The target is a transcription regulator PadR N-terminal domain-containing protein.

Target sequence: MATDRRASWLKGVLDLLVLSCLTEGESYGYAIAHTLDAAGLGHIKGGTLYPVLNRLEEAGLVRAEFRAAERGPGRRYYRLTDEGRATLRHQSAQWETFQDSVRRVLTTPGGER

Starting minibinder: SPSSSLSISDDEYEEVFDIAERVVRENGLTDPEEAARAVEEEMRRNGLSSLLAKIQKNGVMFNVMDFVLQ

Predicted complex (target, then binder):
């Protein structure tokens, strides 16, 4: 069955990826989605992304600020907190270890002898 | 947190964004106020008045419009 496996796999790491998108400065929902799409992670729906942003804000890992616009809707900007930067650092290291283990299994079928 | 009574569940977020994307796409909407009104009307037609009141009150509608109209 040709299900969208990227969406399923992405749900397990999206929090981390969103934090990573904020390392170079503040950003907003559409820009974050665009960055992830450009990286090859697929089209990320607002309904998938905004629960993540809300969860990260409630956990104190990002801070949001609404800015009114002259035209169009206002825009909510997000930035990392100190806790967010620390979490990103620690979880990125954990993810790299996990990723290496997954790659090892996928590239060494049947074990080595 | 006092905001928990206005919390939007993951499923509710998905439903709102799905409705908004569909309404905007199907009607070729580009104006934020027109798009918001159309989404509000569609939500009322689908029996989602309680959810609509929450997203209007907690500012989620601004996020929806900013994202969907890109």
């Amino acid at each position: 069955m040709a299900t969208d496996r990227r969406a399923s796999w992405l749900k397990g790491v999206l929090d981390l990826l969103v934090l990573s998108c904020l390392t170079e400065g503040e950003s907003y929902g559409y820009a974050i989605a665009h960055t992830l799409d450009a990286a090859g992670l697929g089209h990320i729906k607002g309904g998938t992304l905004y629960p993540v942003l809300n969860r990260l804000e409630e956990a104190g890992l990002v801070r949001a600020e609404f800015r009114a616009a002259e035209r169009g809707p206002g825009r909510r900007y997000y930035r990392l907190t100190d806790e967010g930067r620390a979490t990103l650092r620690h979880q990125s290291a954990q993810w790299e270890t996990f990723q290496d283990s997954v790659r090892r299994v996928l590239t060494t079928p049947g074990g080595e002898r | 947190s006092p905001s928990s009574s206005l919390s939007i569940s993951d499923d509710e977020y998905e439903e709102v964004f799905d409705i908004a994307e569909r309404v905007v796409r199907e009607n070729g909407l580009t104006d934020p106020e027109e798009a918001a009104r159309a989404v509000e009307e569609e939500m009322r037609r689908n029996g989602l008045s309680s959810l609509l009141a929450k997203i209007q009150k907690n500012g989620v509608m601004f996020n929806v419009m900013d994202f969907v109209l890109q």

All the structures and binding effects below are computed, so however plausible they seem, they remain unmeasured predictions.

The first mutant is F62G, in the binder's fifth helix, where Phe62 rests against the target's Phe66 and Pro73. Set against the starting design, its predicted binding is superior. Gly62 makes a backbone-to-backbone hydrogen bond with the target's Gly74. The binder's Glu33, Ala36 and Asn58 also engage target Gly72, Pro73 and Arg76, respectively, although Met65 loses Pro73. Removing the ring probably lets the two backbones approach each other. F62G becomes the reference, the best design so far and the base for further mutations.

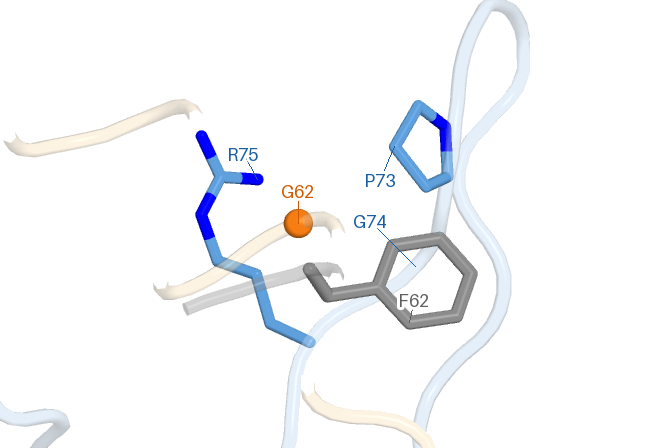
F62G near target Pro73, Gly74 and Arg75, with the old binder overlaid on the new pose; close-ups show old side chains in gray, new ones in orange and target residues in blue. The close-ups each come from a single predicted structure, whose polar contacts are dashed; the text goes by what most predictions agree on, which may be fewer bonds.

D31W replaces a binder loop aspartate that forms a salt bridge with the target's Arg71. The mutation leaves predicted binding about where it was. Trp31 lies against the same arginine, so packing may roughly make up for the lost charge pair. The reference stays.

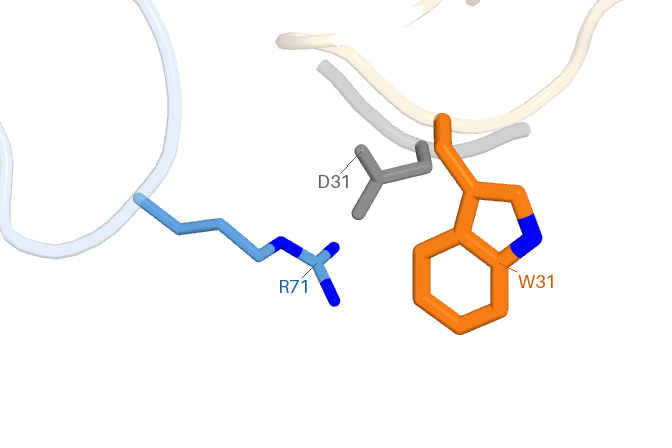
D31W beside target Arg71.

Y13R/F17I changes two aromatics in the binder's second helix. Tyr13 contacts the target's Tyr50 and Pro51, and Phe17 covers Gly46, Gly47 and Tyr50. Predicted affinity trails the reference by a wide margin, and the binder has no reliable placement on the target. A charged, flexible arginine may be a poor substitute for a ring on this uncharged patch, but the two effects cannot be separated.

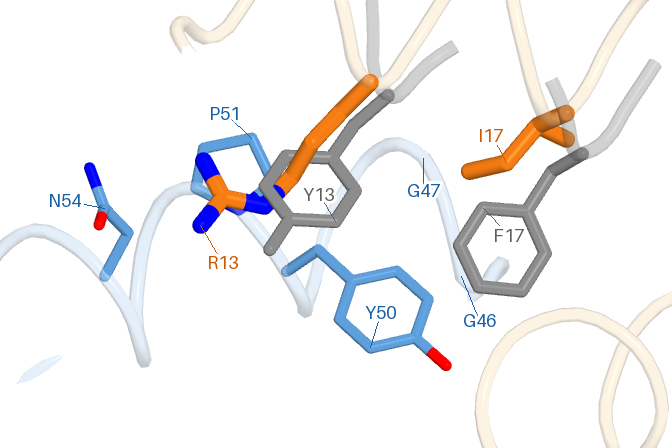
Y13R/F17I with target Gly46, Gly47, Tyr50, Pro51 and Asn54.

F17L/G59K alters Phe17 again, along with a binder loop glycine that only grazes the target's Phe66 and Gly74 through Arg76. This mutant should bind less avidly than the reference. Leu17 reaches only Gly46, and Lys59 leans on Phe66. The binder's Asn63 loses its hold on target Tyr50, and Tyr13 loses Pro51. Either the thinner contact or the added bulk in the loop could be responsible.

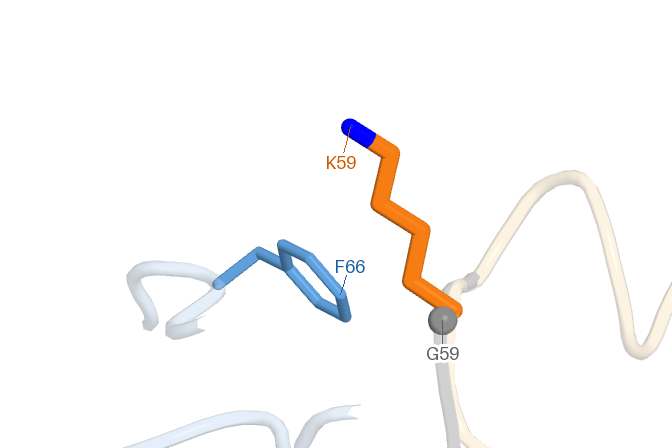
G59K beside target Phe66.

F17N/P32Y pairs a polar replacement for Phe17 with a change in the binder's third helix, where Pro32 brushes the target's Gly72 and Pro73. Compared with the reference, its computed binding is superior. Tyr32 packs along Gly72, Pro73 and Arg75 and hydrogen-bonds to the Pro73 backbone.

Asn17 makes no lasting contact, but the binder's Tyr13 shifts from target Pro51 toward Gly46, and Ile8 gains packing and a backbone hydrogen bond with Tyr50. These gains apparently outweigh the losses, which include the Asn63 hydrogen bond to Tyr50. Whichever mutation drives the result, a ring at position 17 seems dispensable. Both are carried into the new reference.

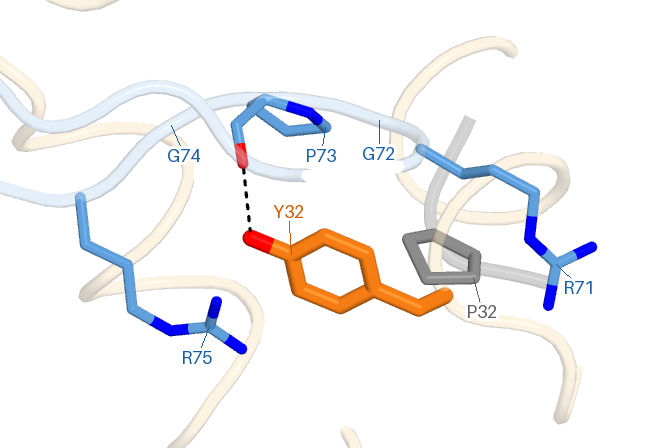
P32Y alongside the target stretch from Arg71 to Arg75.

S9L/D31Q/Q56G changes three peripheral binder residues. Ser9 skims the target's Tyr50, Asp31 now has no consistent partner, and Gln56 just reaches Phe66. The mutations weaken predicted binding greatly, leaving no dependable pose. Such faint contacts do not explain the loss, though a glycine could destabilize the binder's fourth helix.

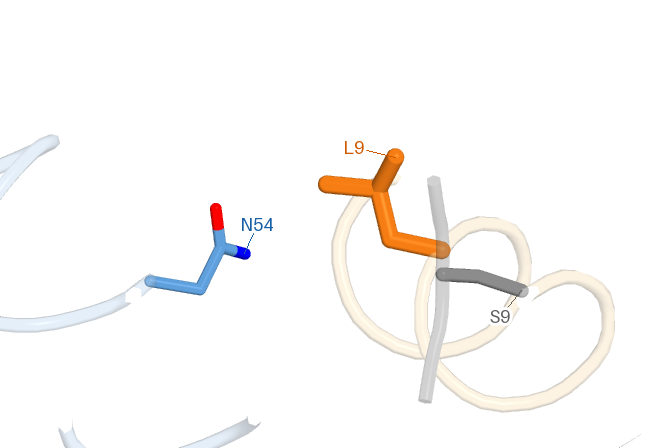
S9L near target Asn54, overlaid on the reference pose.

Next is E33R/Q56L/D66L. Besides Gln56, it replaces the binder's Glu33, which lies against target Arg71 and Gly72, and Asp66, which touches Tyr30 and forms a salt bridge with Arg75. Its predicted affinity falls short of the reference. Leu56 finds Pro73, and Leu66 contacts Tyr28, Tyr30 and Arg75, but the salt bridge is gone and Arg33 puts a positive charge next to Arg71. The added packing probably cannot pay for a poorer charge match.

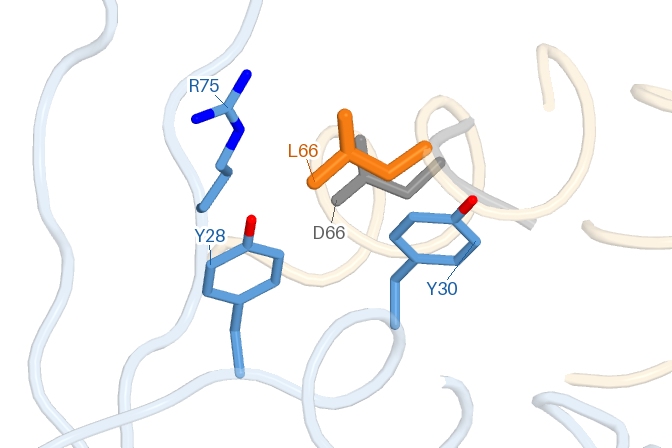
D66L among target Tyr28, Tyr30 and Arg75.

Y13W/E14Q/F67R involves both the second and fifth binder helices. Tyr13 now lies across the target's Gly46, Gly47 and Tyr50, Glu14 grazes Gly47, and Phe67 nestles among Gly29, Tyr30, Ala33, Lys45 and Gly46. The mutant should bind far less avidly than the reference, and its position on the target is uncertain. Arginine seems ill suited to a largely nonpolar site bordered by a lysine, and tryptophan may be too large at 13, but neither is tested alone.

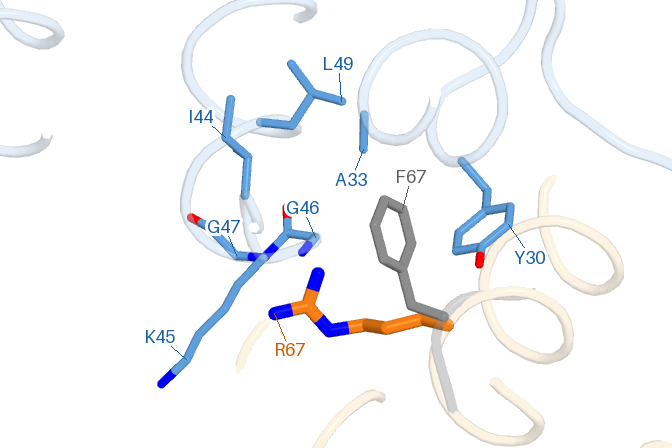
F67R overlaid on the reference pose near target Tyr30, Ala33, Ile44 through Gly47, and Leu49.

Y13M changes only the binder tyrosine over Gly46, Gly47 and Tyr50. Against the reference, its predicted binding is far inferior. Met13 keeps Tyr50 but leaves both glycines. The binder's Ile8 also lets go of Tyr50 and Tyr32 loses Gly72, while Val60 and Asn63 regain earlier contacts. Glycines leave the target's backbone exposed, and a flat ring likely covers that surface better than a flexible chain.

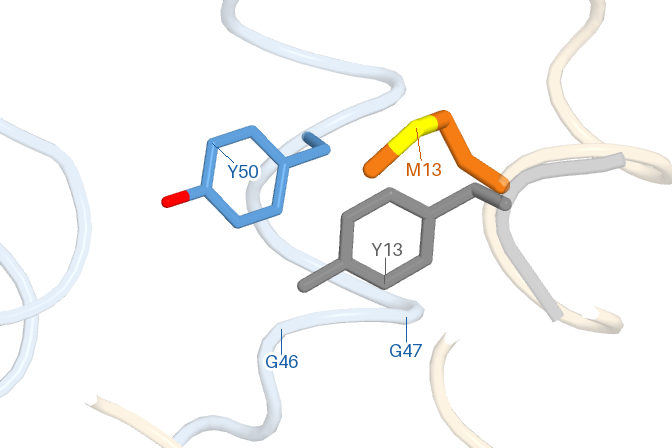
Y13M with target Gly46, Gly47 and Tyr50.

In S4K/K57G/G59Y, the binder's Ser4 has no regular target partner, Lys57 lightly touches Phe66, and Gly59 shares a backbone hydrogen bond with Arg76. The effect on computed binding is a large drop. Yet Tyr59 keeps that bond and spreads over the target's Phe66, Arg67 and Gly74 through Arg76, while positions 4 and 57 engage no more than before. The contacts do not account for the result. Moving glycine out of a loop and into a helix may strain the binder itself.

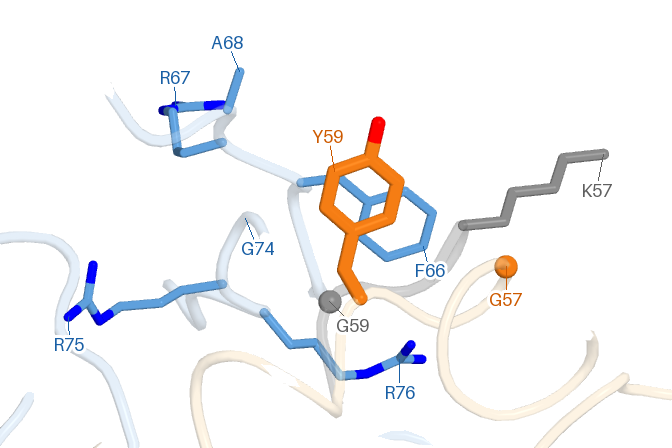
K57G/G59Y with target Phe66 through Ala68 and Gly74 through Arg76.

D10A/Y13F trims the binder's Asp10, which rests on target Pro51, and removes the hydroxyl from Tyr13 over the glycine patch. Predicted affinity lags far behind the reference. Phe13 keeps the same partners, but the pose shifts. Ala10 meets Gly47, the binder's Leu6 and Glu14 find new contacts, Ile8 detaches from Tyr50, and Tyr32 loses Gly72. Either mutation might have unsettled the arrangement.

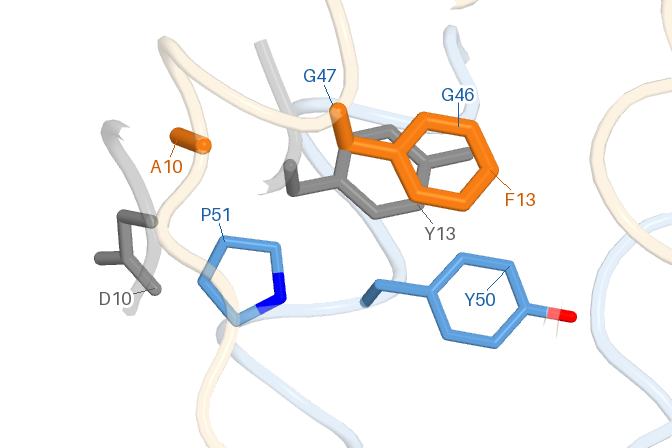
D10A/Y13F with target Gly46, Gly47, Tyr50 and Pro51.

S3P/Y13F combines the same hydroxyl removal with a change at Ser3, a first-helix binder residue with no stable target contact. This mutant should also bind much less avidly than the reference. Pro3 stays unengaged and Phe13 still covers Gly46, Gly47 and Tyr50, so the contacts offer no explanation. Since both mutants containing Y13F fare poorly, the hydroxyl may matter, although each carries a second mutation.

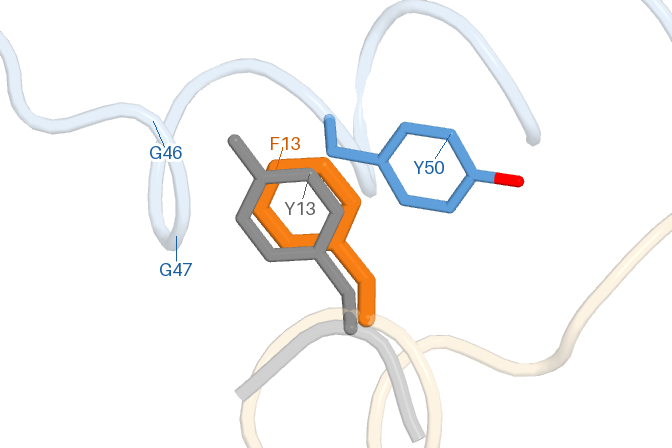
Y13F over target Gly46, Gly47 and Tyr50.

G59V/G62F puts side chains on two binder glycines whose backbones hydrogen-bond to the target's Arg76 and Gly74, respectively. Its modelled binding proves far inferior to the reference, with no trustworthy pose. Bulk here probably keeps the backbones apart. That agrees with the predicted gain from F62G alone, though Val59 may add a penalty of its own.

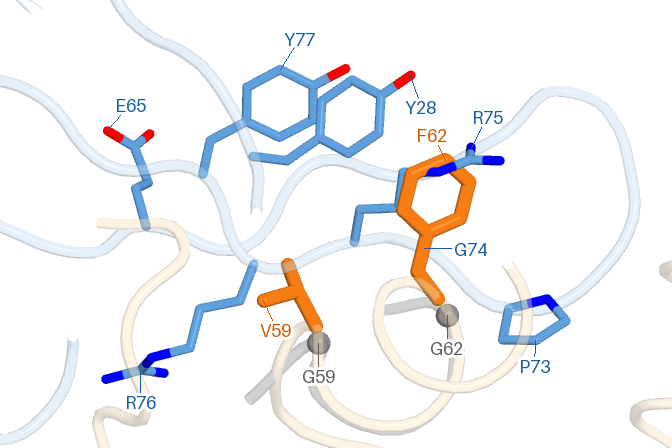
G59V/G62F overlaid on the reference pose near target Tyr28, Glu65 and Pro73 through Tyr77.

N58Y/V60W/N63Y introduces three aromatics around the start of the binder's fifth helix. Asn58 and Asn63 hydrogen-bond with the target's Arg76, and Val60 sits at the edge of Tyr50 and Arg76. Predicted binding is essentially unchanged. Tyr58 keeps its backbone bond, Trp60 presses against Tyr50 and Arg76, and Tyr63 reaches Gly29 and hydrogen-bonds to the backbones of Gly46 and Tyr50. Meanwhile, the binder's Ile8 and Asp10 lose packing and Gly59 loses its bond to Arg76. Gains and losses seem to cancel, and the reference is kept.

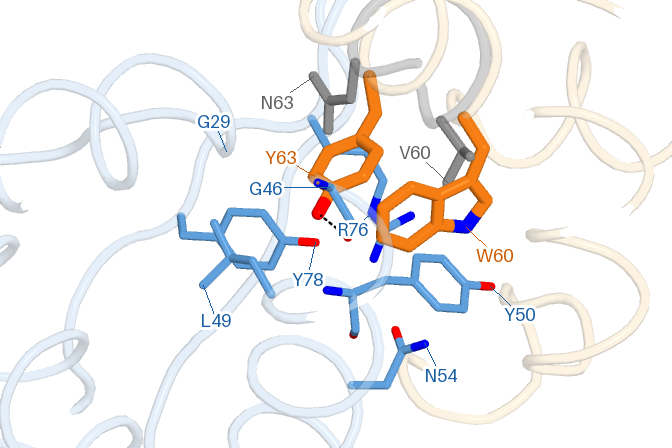
V60W/N63Y with target Gly29, Gly46, Leu49, Tyr50, Asn54, Arg76 and Tyr78.

D31F/Y32H/F67M replaces the binder's unengaged Asp31, the Tyr32 lying along target Gly72, Pro73 and Arg75, and the Phe67 seated by Tyr30 and Ala33. The expected affinity is far below the reference, and no convincing pose emerges. As in the mutant containing F67R, losing that well-enclosed ring is a plausible cause, but the other mutations could contribute.

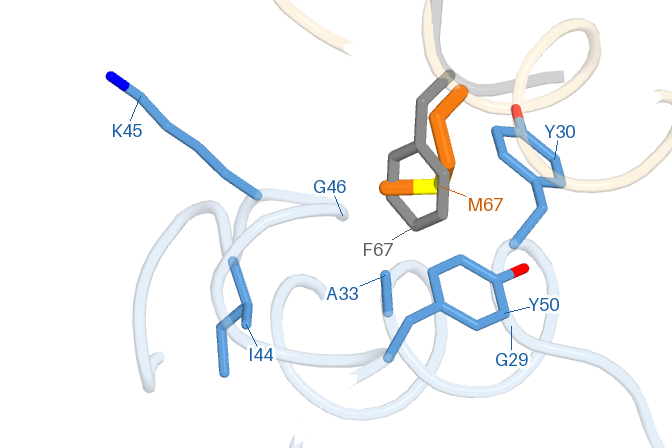
F67M among target Gly29, Tyr30, Ala33, Ile44 through Gly46, and Tyr50.

S7R/Y32L/E33V changes the binder's Ser7, in a loop just within reach of target Tyr50 and Asn54, together with Tyr32 and Glu33 along the target's Arg71 loop. It should bind more avidly than the reference. Arg7 hydrogen-bonds to Asn54 and forms salt bridges with Glu57 and Glu58. Leu32 keeps only Pro73, Val33 rests on Arg71, and the binder's Asp31 recovers its salt bridge with that arginine. Better charge pairing at both sites probably outweighs the lost tyrosine contacts, though no mutation can be credited alone. This becomes the reference.

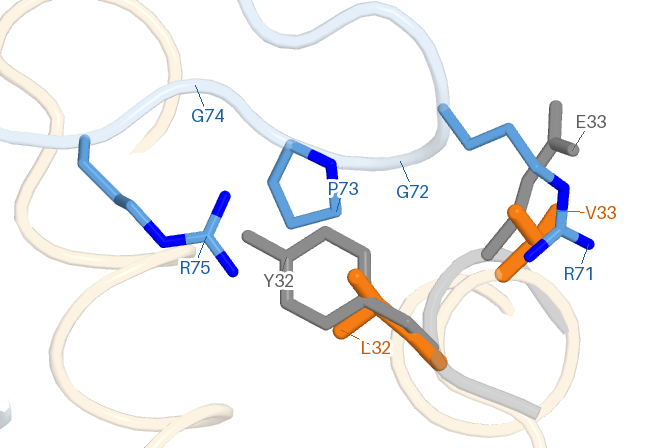
Y32L/E33V beside target Arg71 through Arg75.

L32P/N58Y/G59M alters the binder's Leu32, which contacts target Pro73, and Asn58 and Gly59, whose backbones bond to Arg76. Its computed binding is far inferior to the reference, and the binder cannot be placed with confidence. N58Y was tolerated in an earlier combination, which points tentatively to crowding by Met59 or poorer packing by Pro32.

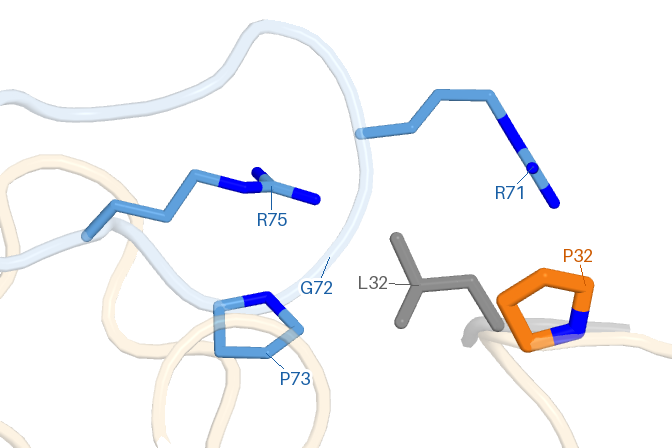
L32P overlaid on the reference pose near target Arg71, Gly72, Pro73 and Arg75.

The best design overall is therefore the S7R/Y32L/E33V mutant, which differs from the start by S7R/F17N/P32L/E33V/F62G. It is predicted to bind far better than the starting design, with a confidently modelled interface.

Final sequence: SPSSSLRISDDEYEEVNDIAERVVRENGLTDLVEAARAVEEEMRRNGLSSLLAKIQKNGVMGNVMDFVLQ

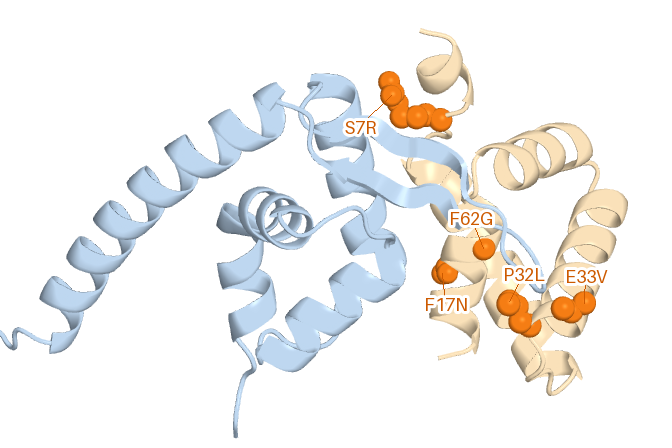
The final complex, with the target in pale blue, the binder in pale orange and side chains that differ from the start as orange spheres.

For this target, the predictions favor close backbone contact with Gly74 and Arg76, through glycine at binder position 62 and probably 59. They favor tyrosine at 13 over the target's Gly46, Gly47 and Tyr50, supported by the binder's Ile8 and Asp10. Phenylalanine appears to suit 67, beside target Tyr30 and Ala33, while leucine or tyrosine at 32 can cover Pro73.

Around these contacts, the favored charges complement the target: arginine at 7 for Glu57 and Glu58, aspartate at 66 for Arg75, and aspartate at 31 for Arg71, where tryptophan also serves. The predictions argue against replacing Tyr13 or restoring bulk at 62. More tentatively, since these mutations came in groups, they discourage side chains at 59, removing the ring at 67, positive charge near the target's Arg71 and glycine within the binder's fourth helix.